Target, a TIGR02444 family protein from Pseudomonas: MCLLLCGAWLEQRGVAYTFERVQALQLLARPWRTQVVEPLRQVRVQWRTMAQQDTQLASLRERVKTLEMEAERALLMRLETLAQAWPINEGVGQYGWLEGLATEAANLDHDALQRLRVVVANT

Starting binder, a 93-residue minibinder: DEEEEAEEKIERLARKMLRLIEALTRLIEEFNRRQRRRARRRAAARSSSRRRRAREEDDDLIDMILQRLILFMMFQLMDLLFEFLDELEELAD

Predicted structure:
């Protein structure tokens, strides 16, 4: 999720796509995703069905969704900080960032990635 | 039924995301335009002056506010994308 948003943001800023820049973002993102975000996501997913029939669990599941979102925001801030060093307007019109970052989003629905790309391209 | 309600919610989320993406795109383009303008002014200056320094301080403030607004809108977009994907997962069930 965060890598896809970061990729769309970098395309809009015209940051030139390079393999090293993609790798730097992935190396920063991977540990945070696996150790912080993914555990929270697994709890949210596991509770989905049970929460439909238990009001207290539904309330707890909403709090877990909030924590997961806060963890994603923290990652986005870290990615934004890393990318601040990269010159803007060098890669205007390039659409390589979403494809280069898609490997980190392998568990995202392919349809959602395609819809996001269409929206970014048409803006 | 429940599938129709989920599809309607997904469509509403997609529309909100599109509007937010359009607004975010305009803000990023304005930020980029300002950075190009500031870079041209720096390149054209032969020496630092108090008038030029005051302009740079004003531009720093404006750009700081713009960056914070862009970041805030990115967080709003992330919230919508999270809910959109969650609804798609529920629809697949």

All structures and binding effects described here are predictions from computer-modelled interfaces, not measurements.

## Trial 1

M74I+F82L is predicted to impair binding. In the starting design, the first parent sequence, Met74 lies against target Trp9 and Leu76, and Phe82 covers target Met1, Arg44, Lys65, Glu68 and Met69. Both sit on the binder's second helix. A branched isoleucine and a smaller leucine may fit less well, but the variant cannot be placed reliably, so the cause is uncertain.

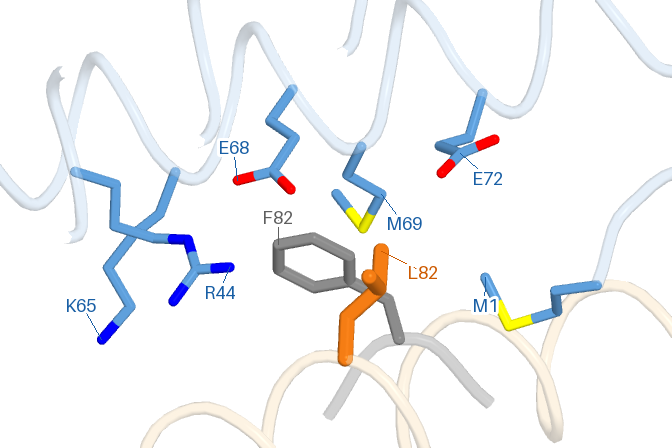
F82L near target Met1, Arg44, Lys65, Glu68 and Met69, with the old side chain gray, the new one orange and target residues blue. These views use one predicted model apiece and draw its polar contacts as dashes; the text follows the consensus of the predictions, so the two can differ.

## Trial 2

I28M+F31A+D58E leaves predicted affinity about the same, and the parent stays. On the first helix, Ile28 meets target Trp9, Gln12 and Arg13, whereas Met28 keeps only Gln12. Position 31 merely grazes the target with either side chain, and position 58 makes no lasting contact. Binder Asn32 also loses its hydrogen bond to the target Gln12 backbone, suggesting that this region tolerates some loosening.

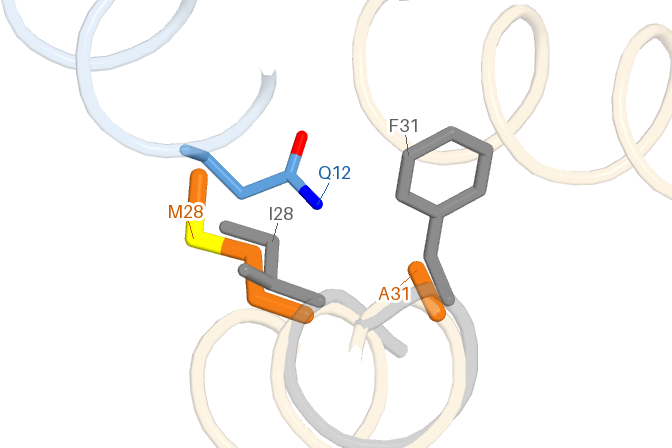
I28M+F31A beside target Gln12, with the old binder overlaid on the new pose.

## Trial 3

With D79G+L85M, the modelled interaction is essentially unchanged. Glycine gives up Asp79's salt bridge to target Arg73 and most of its contact with Met69. Meanwhile, Met85 settles against target Ala112, which leucine only brushed, and binder Met74 gains target Leu5. Losses and gains may cancel, and the parent is kept.

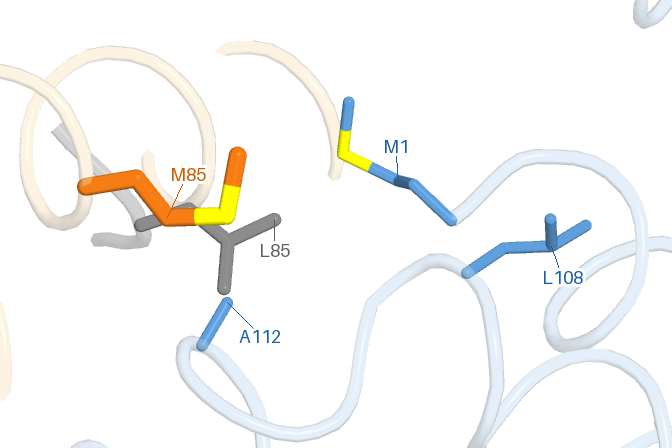
L85M near target Met1, Leu108 and Ala112.

## Trial 4

M78L+L85R is expected to enhance affinity and becomes the parent sequence. Leu78 retains methionine's contacts with target Cys2, Leu5, Glu72, Arg73 and Leu76, and adds Met1. Arg85 also reaches target Met1 and forms a salt bridge with Glu68, though it sits near the like charges of Arg33, Arg41 and Arg44. Snugger hydrophobic packing, the new ion pair or both could account for the gain.

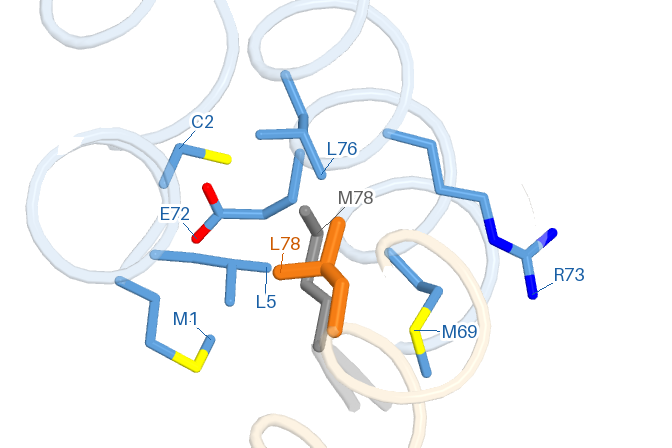
M78L among target Met1, Cys2, Leu5, Glu72, Arg73 and Leu76.

## Trial 5

The modelled interaction gets weaker with N32T+D79E+R85Q. Glu79 preserves aspartate's contacts, but neutral Gln85 cannot form the salt bridge to target Glu68. Thr32 lacks asparagine's hydrogen bond to the target Gln12 backbone, and binder Gln67 loses one to target Gln84. These lost polar contacts plausibly contribute, although no mutation is tested alone.

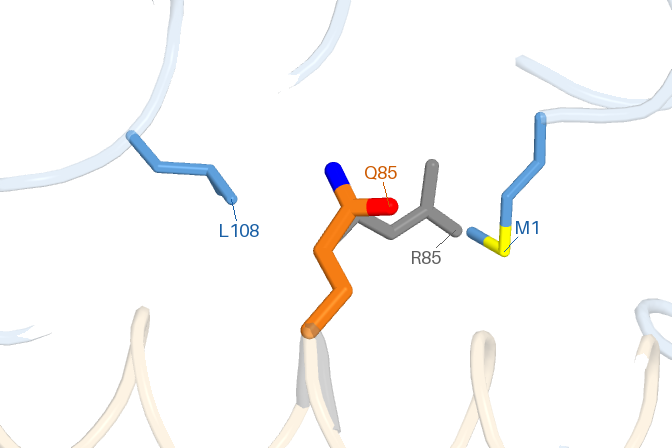
R85Q near target Met1 and Leu108, with the old binder overlaid on the new pose.

## Trial 6

L77N+L78Y is expected to be a much weaker binder. In the parent, Leu77 touches target Leu5, and Leu78 nestles between the helices carrying Leu5 and Leu76. The variant has no dependable pose, but asparagine presumably removes useful hydrophobic surface, while tyrosine may be too bulky for the site.

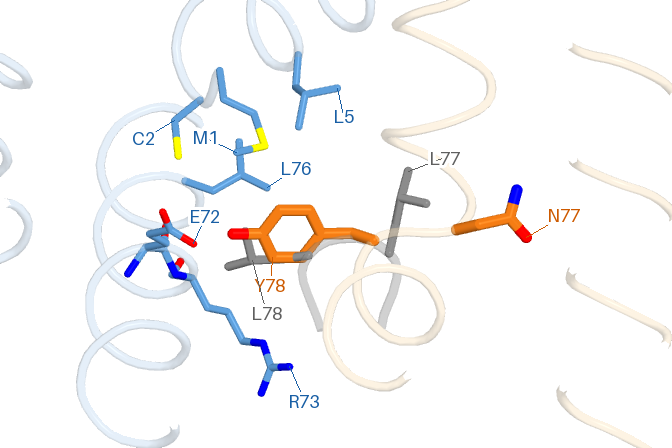
L77N+L78Y near target Met1, Cys2, Leu5, Glu72, Arg73 and Leu76.

## Trial 7

R36P+L71F+F82N is expected to reduce affinity. The parent's Arg36 hydrogen-bonds to target Asn89, Leu71 rests against Glu80, and Phe82 covers Met1, Lys65, Glu68 and Met69. The new arrangement is unresolved. Proline could disrupt the first helix, and polar Asn82 seems a poor partner for methionine and the aliphatic stems of charged residues.

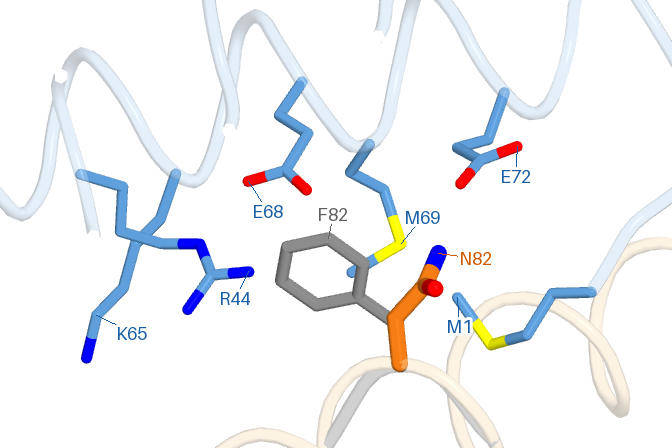
F82N near target Met1, Lys65, Glu68 and Met69, with the variant overlaid on the parent's pose.

## Trial 8

N32D+R36K+L81F gives a weaker modelled interaction. Asn32 and Arg36 donate hydrogen bonds to the target's Gln12 backbone and Asn89, respectively, and Leu81 touches target Met1. Aspartate lacks asparagine's donor group, lysine is shorter than arginine, and phenylalanine needs more room. With no trustworthy placement for the variant, these remain possible explanations.

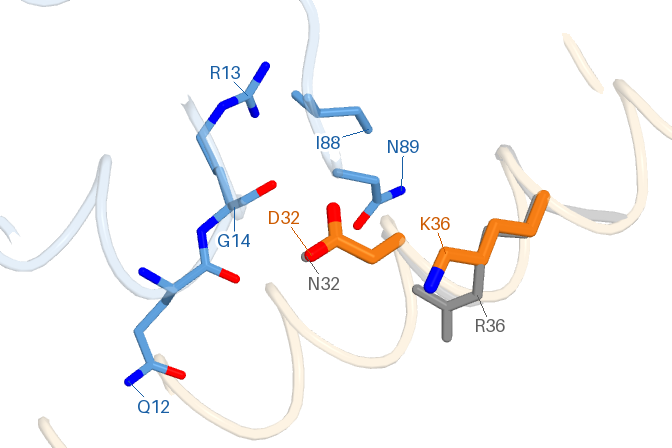
N32D+R36K near target Gln12, Arg13 and Asn89, with the variant overlaid on the parent's pose.

## Trial 9

I28M+L81N+F82L is predicted to improve binding and is carried forward. Met28 keeps target Trp9 and Gln12 but releases Arg13, and Asn81 still touches Met1. Leu82 lets go of target Met1 while holding Lys65, Glu68 and Met69.

Nearby, binder Glu83 gains a salt bridge to target Lys65, despite approaching Glu62, and binder Asp86 regains one to target Arg61. The smaller side chains may let these charges pair better. F82L also appeared in trial 1, so its effect probably depends on the accompanying mutations.

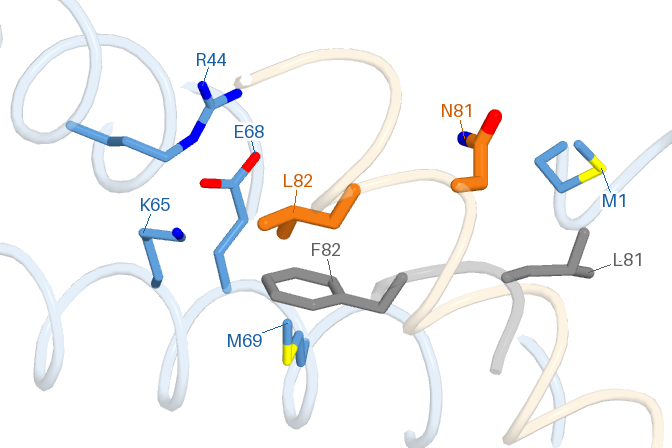
L81N+F82L near target Met1, Arg44, Lys65, Glu68 and Met69.

## Trial 10

L20T+Q35R is expected to be a stronger binder and takes over as the parent sequence. Position 20 has no consistent target contact before or after. Gln35 only skims target Ile88, but the longer Arg35 lies along Arg13 and Asn89 and hydrogen-bonds to Asn89 and the Gln12 backbone. Binder Met28 also gains target Ala8. Arginine's reach and donor groups are the likelier explanation, though its effect is not isolated.

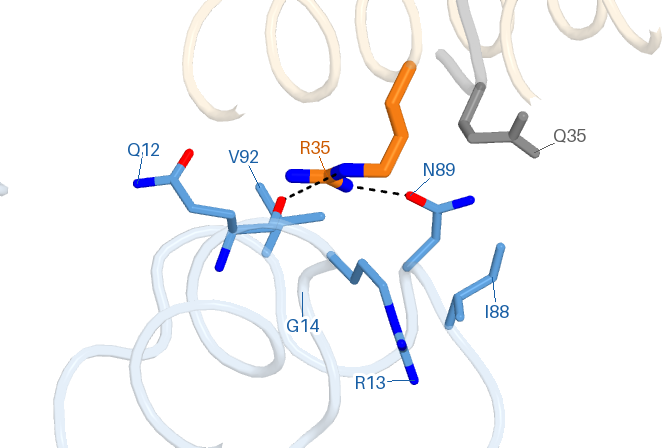
Q35R near target Gln12, Arg13, Gly14, Ile88 and Asn89.

## Trial 11

M28I+D79L+L82V is predicted to impair binding severely. Ile28 loses target Trp9, and Leu79 keeps Met69 but cannot pair with Arg73. Val82 has the same partners as leucine, although it is shorter and less suited to a helix. Since losing the Arg73 salt bridge was tolerated in trial 3, that loss alone may not explain so large a drop.

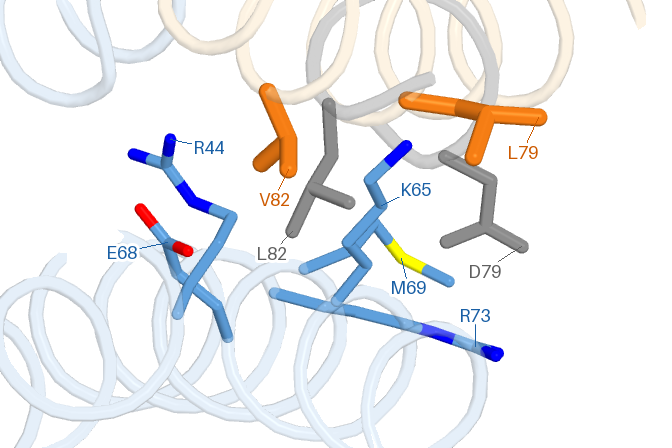
D79L+L82V near target Lys65, Glu68, Met69 and Arg73.

## Trial 12

D79R+D86E is expected to lower affinity. Arg79 still meets target Met69, but puts a positive charge where aspartate paired with Arg73. Glu86 maintains salt bridges to target Arg44, Arg48, Arg61 and Lys65, yet loses aspartate's close packing there. The binder shifts, and its Glu83 parts from target Lys65. Either the charge reversal or the longer acid could be responsible.

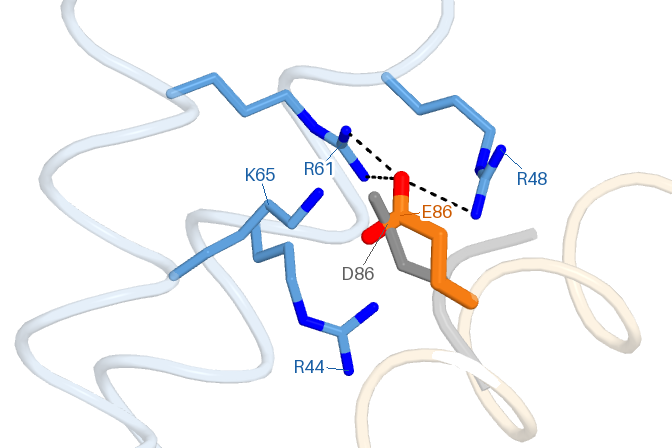
D86E among target Arg44, Arg48, Arg61 and Lys65.

## Trial 13

The modelled interaction gets stronger with F31A+N32T+L71R, which becomes the parent sequence. Arg71 trades leucine's contact with target Met77 for a salt bridge to Glu80. Ala31 gives up phenylalanine's contact with target Trp9, to which binder Gln67 now hydrogen-bonds, and Thr32 stays peripheral. Binder Arg35 also gains target Gly14. F31A and N32T each appeared earlier without a gain, making the new ion pair an appealing but unproven explanation.

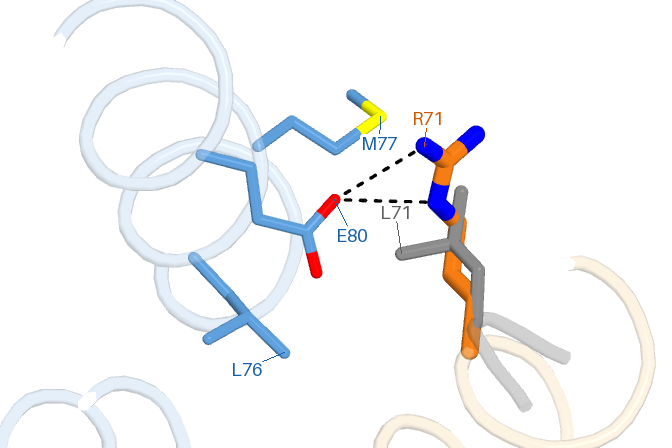
L71R near target Leu76, Met77 and Glu80.

## Trial 14

L78Y+D79F is expected to reduce affinity sharply. Aromatic rings replace both the leucine seated among target Met1, Cys2, Leu5 and Leu76 and the aspartate paired with Arg73. No convincing pose emerges. Both variants containing Tyr78 fare very poorly, consistent with limited room there, although each carries a second mutation.

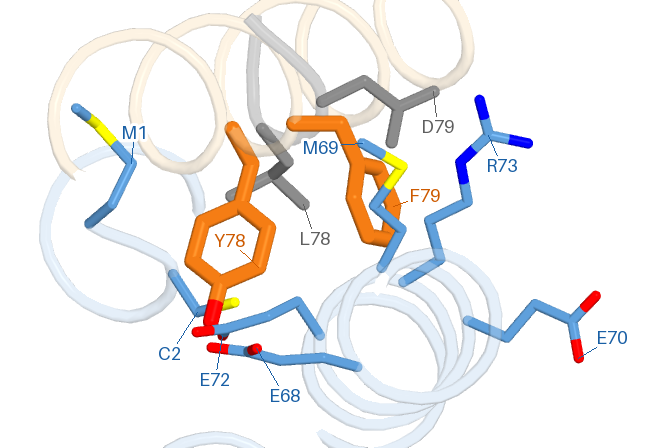
L78Y+D79F near target Met1, Cys2, Met69, Glu72 and Arg73, with the variant overlaid on the parent's pose.

## Trial 15

Q67Y+Q76D is expected to be a weaker binder. Gln67 hydrogen-bonds to target Trp9 and Gln12, whereas Tyr67 leans on Trp9 and bonds to Glu80 instead. Asp76 loses glutamine's faint contact with target Arg73, and binder Arg35 leaves target Gly14. The compact amide at position 67 may suit this polar spot better than a ring.

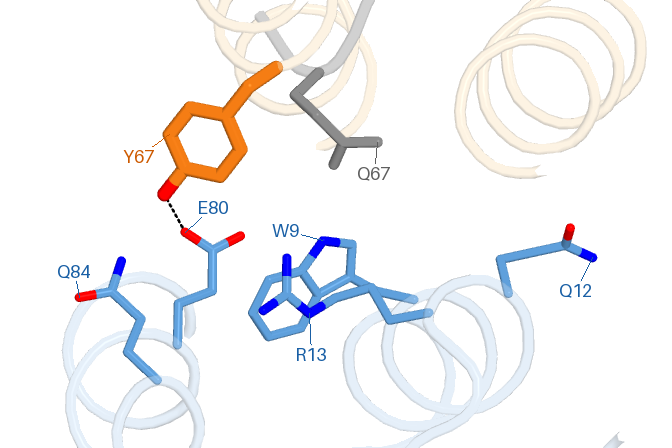
Q67Y near target Trp9, Gln12, Arg13, Glu80 and Gln84.

## Trial 16

E29R+L77I makes little difference to predicted affinity, so the parent is retained. Arg29 exchanges glutamate's contact with target Thr123 for a salt bridge to Glu99. Ile77 meets target Met1 and Leu5, where leucine only grazed Leu5, while binder Arg35 loses target Gly14. The contacts do not explain why these additions bring no net benefit.

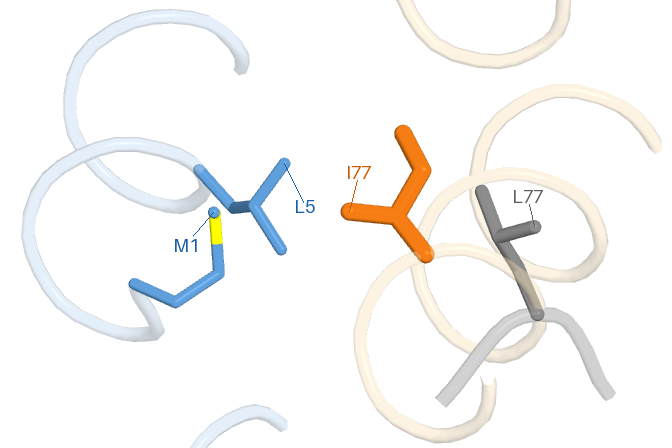
L77I beside target Met1 and Leu5.

## What the target favors

The best design comes from trial 13 and carries the mutations of trials 4, 9, 10 and 13. It has a confidently modelled interface and is predicted to bind far more strongly than the starting design.

Final sequence: DEEEEAEEKIERLARKMLRTIEALTRLMEEATRRRRRRARRRAAARSSSRRRRAREEDDDLIDMILQRLIRFMMFQLLDLNLEFRDELEELAD

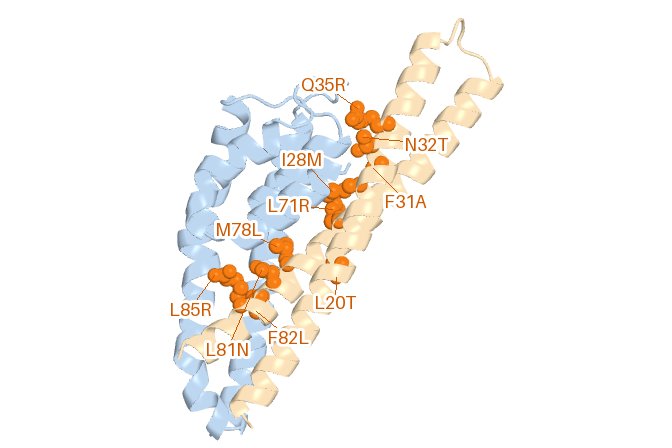
The final complex, with the target pale blue, the binder pale orange and side chains that differ from the start as orange spheres.

The predictions favor a hydrophobic center on the binder's second helix. Met74, Phe75 and Leu78 cover the target surface around Leu5, Trp9, Leu76 and Met77, while Leu82 lies against Lys65, Glu68 and Met69. Medium-sized nonpolar side chains appear to suit positions 78 and 82.

Around this center, the models favor complementary charges. Binder Asp79 faces target Arg73, and binder Glu83, Asp86 and Glu89 meet the basic patch of Arg41, Arg44, Arg48, Arg61 and Lys65. Binder Arg71 pairs with target Glu80, and Arg85 pairs with Glu68 when first introduced. Near target Trp9 and Gln12, the favored arrangement combines packing by binder Met28 with hydrogen bonds from Arg35 and Gln67.

The predictions argue against tyrosine at binder positions 67 and 78, valine or asparagine at 82, bulky hydrophobic or positive residues at 79, and proline within the first helix. Because every trial combines mutations, these preferences are inferences that single substitutions would need to confirm.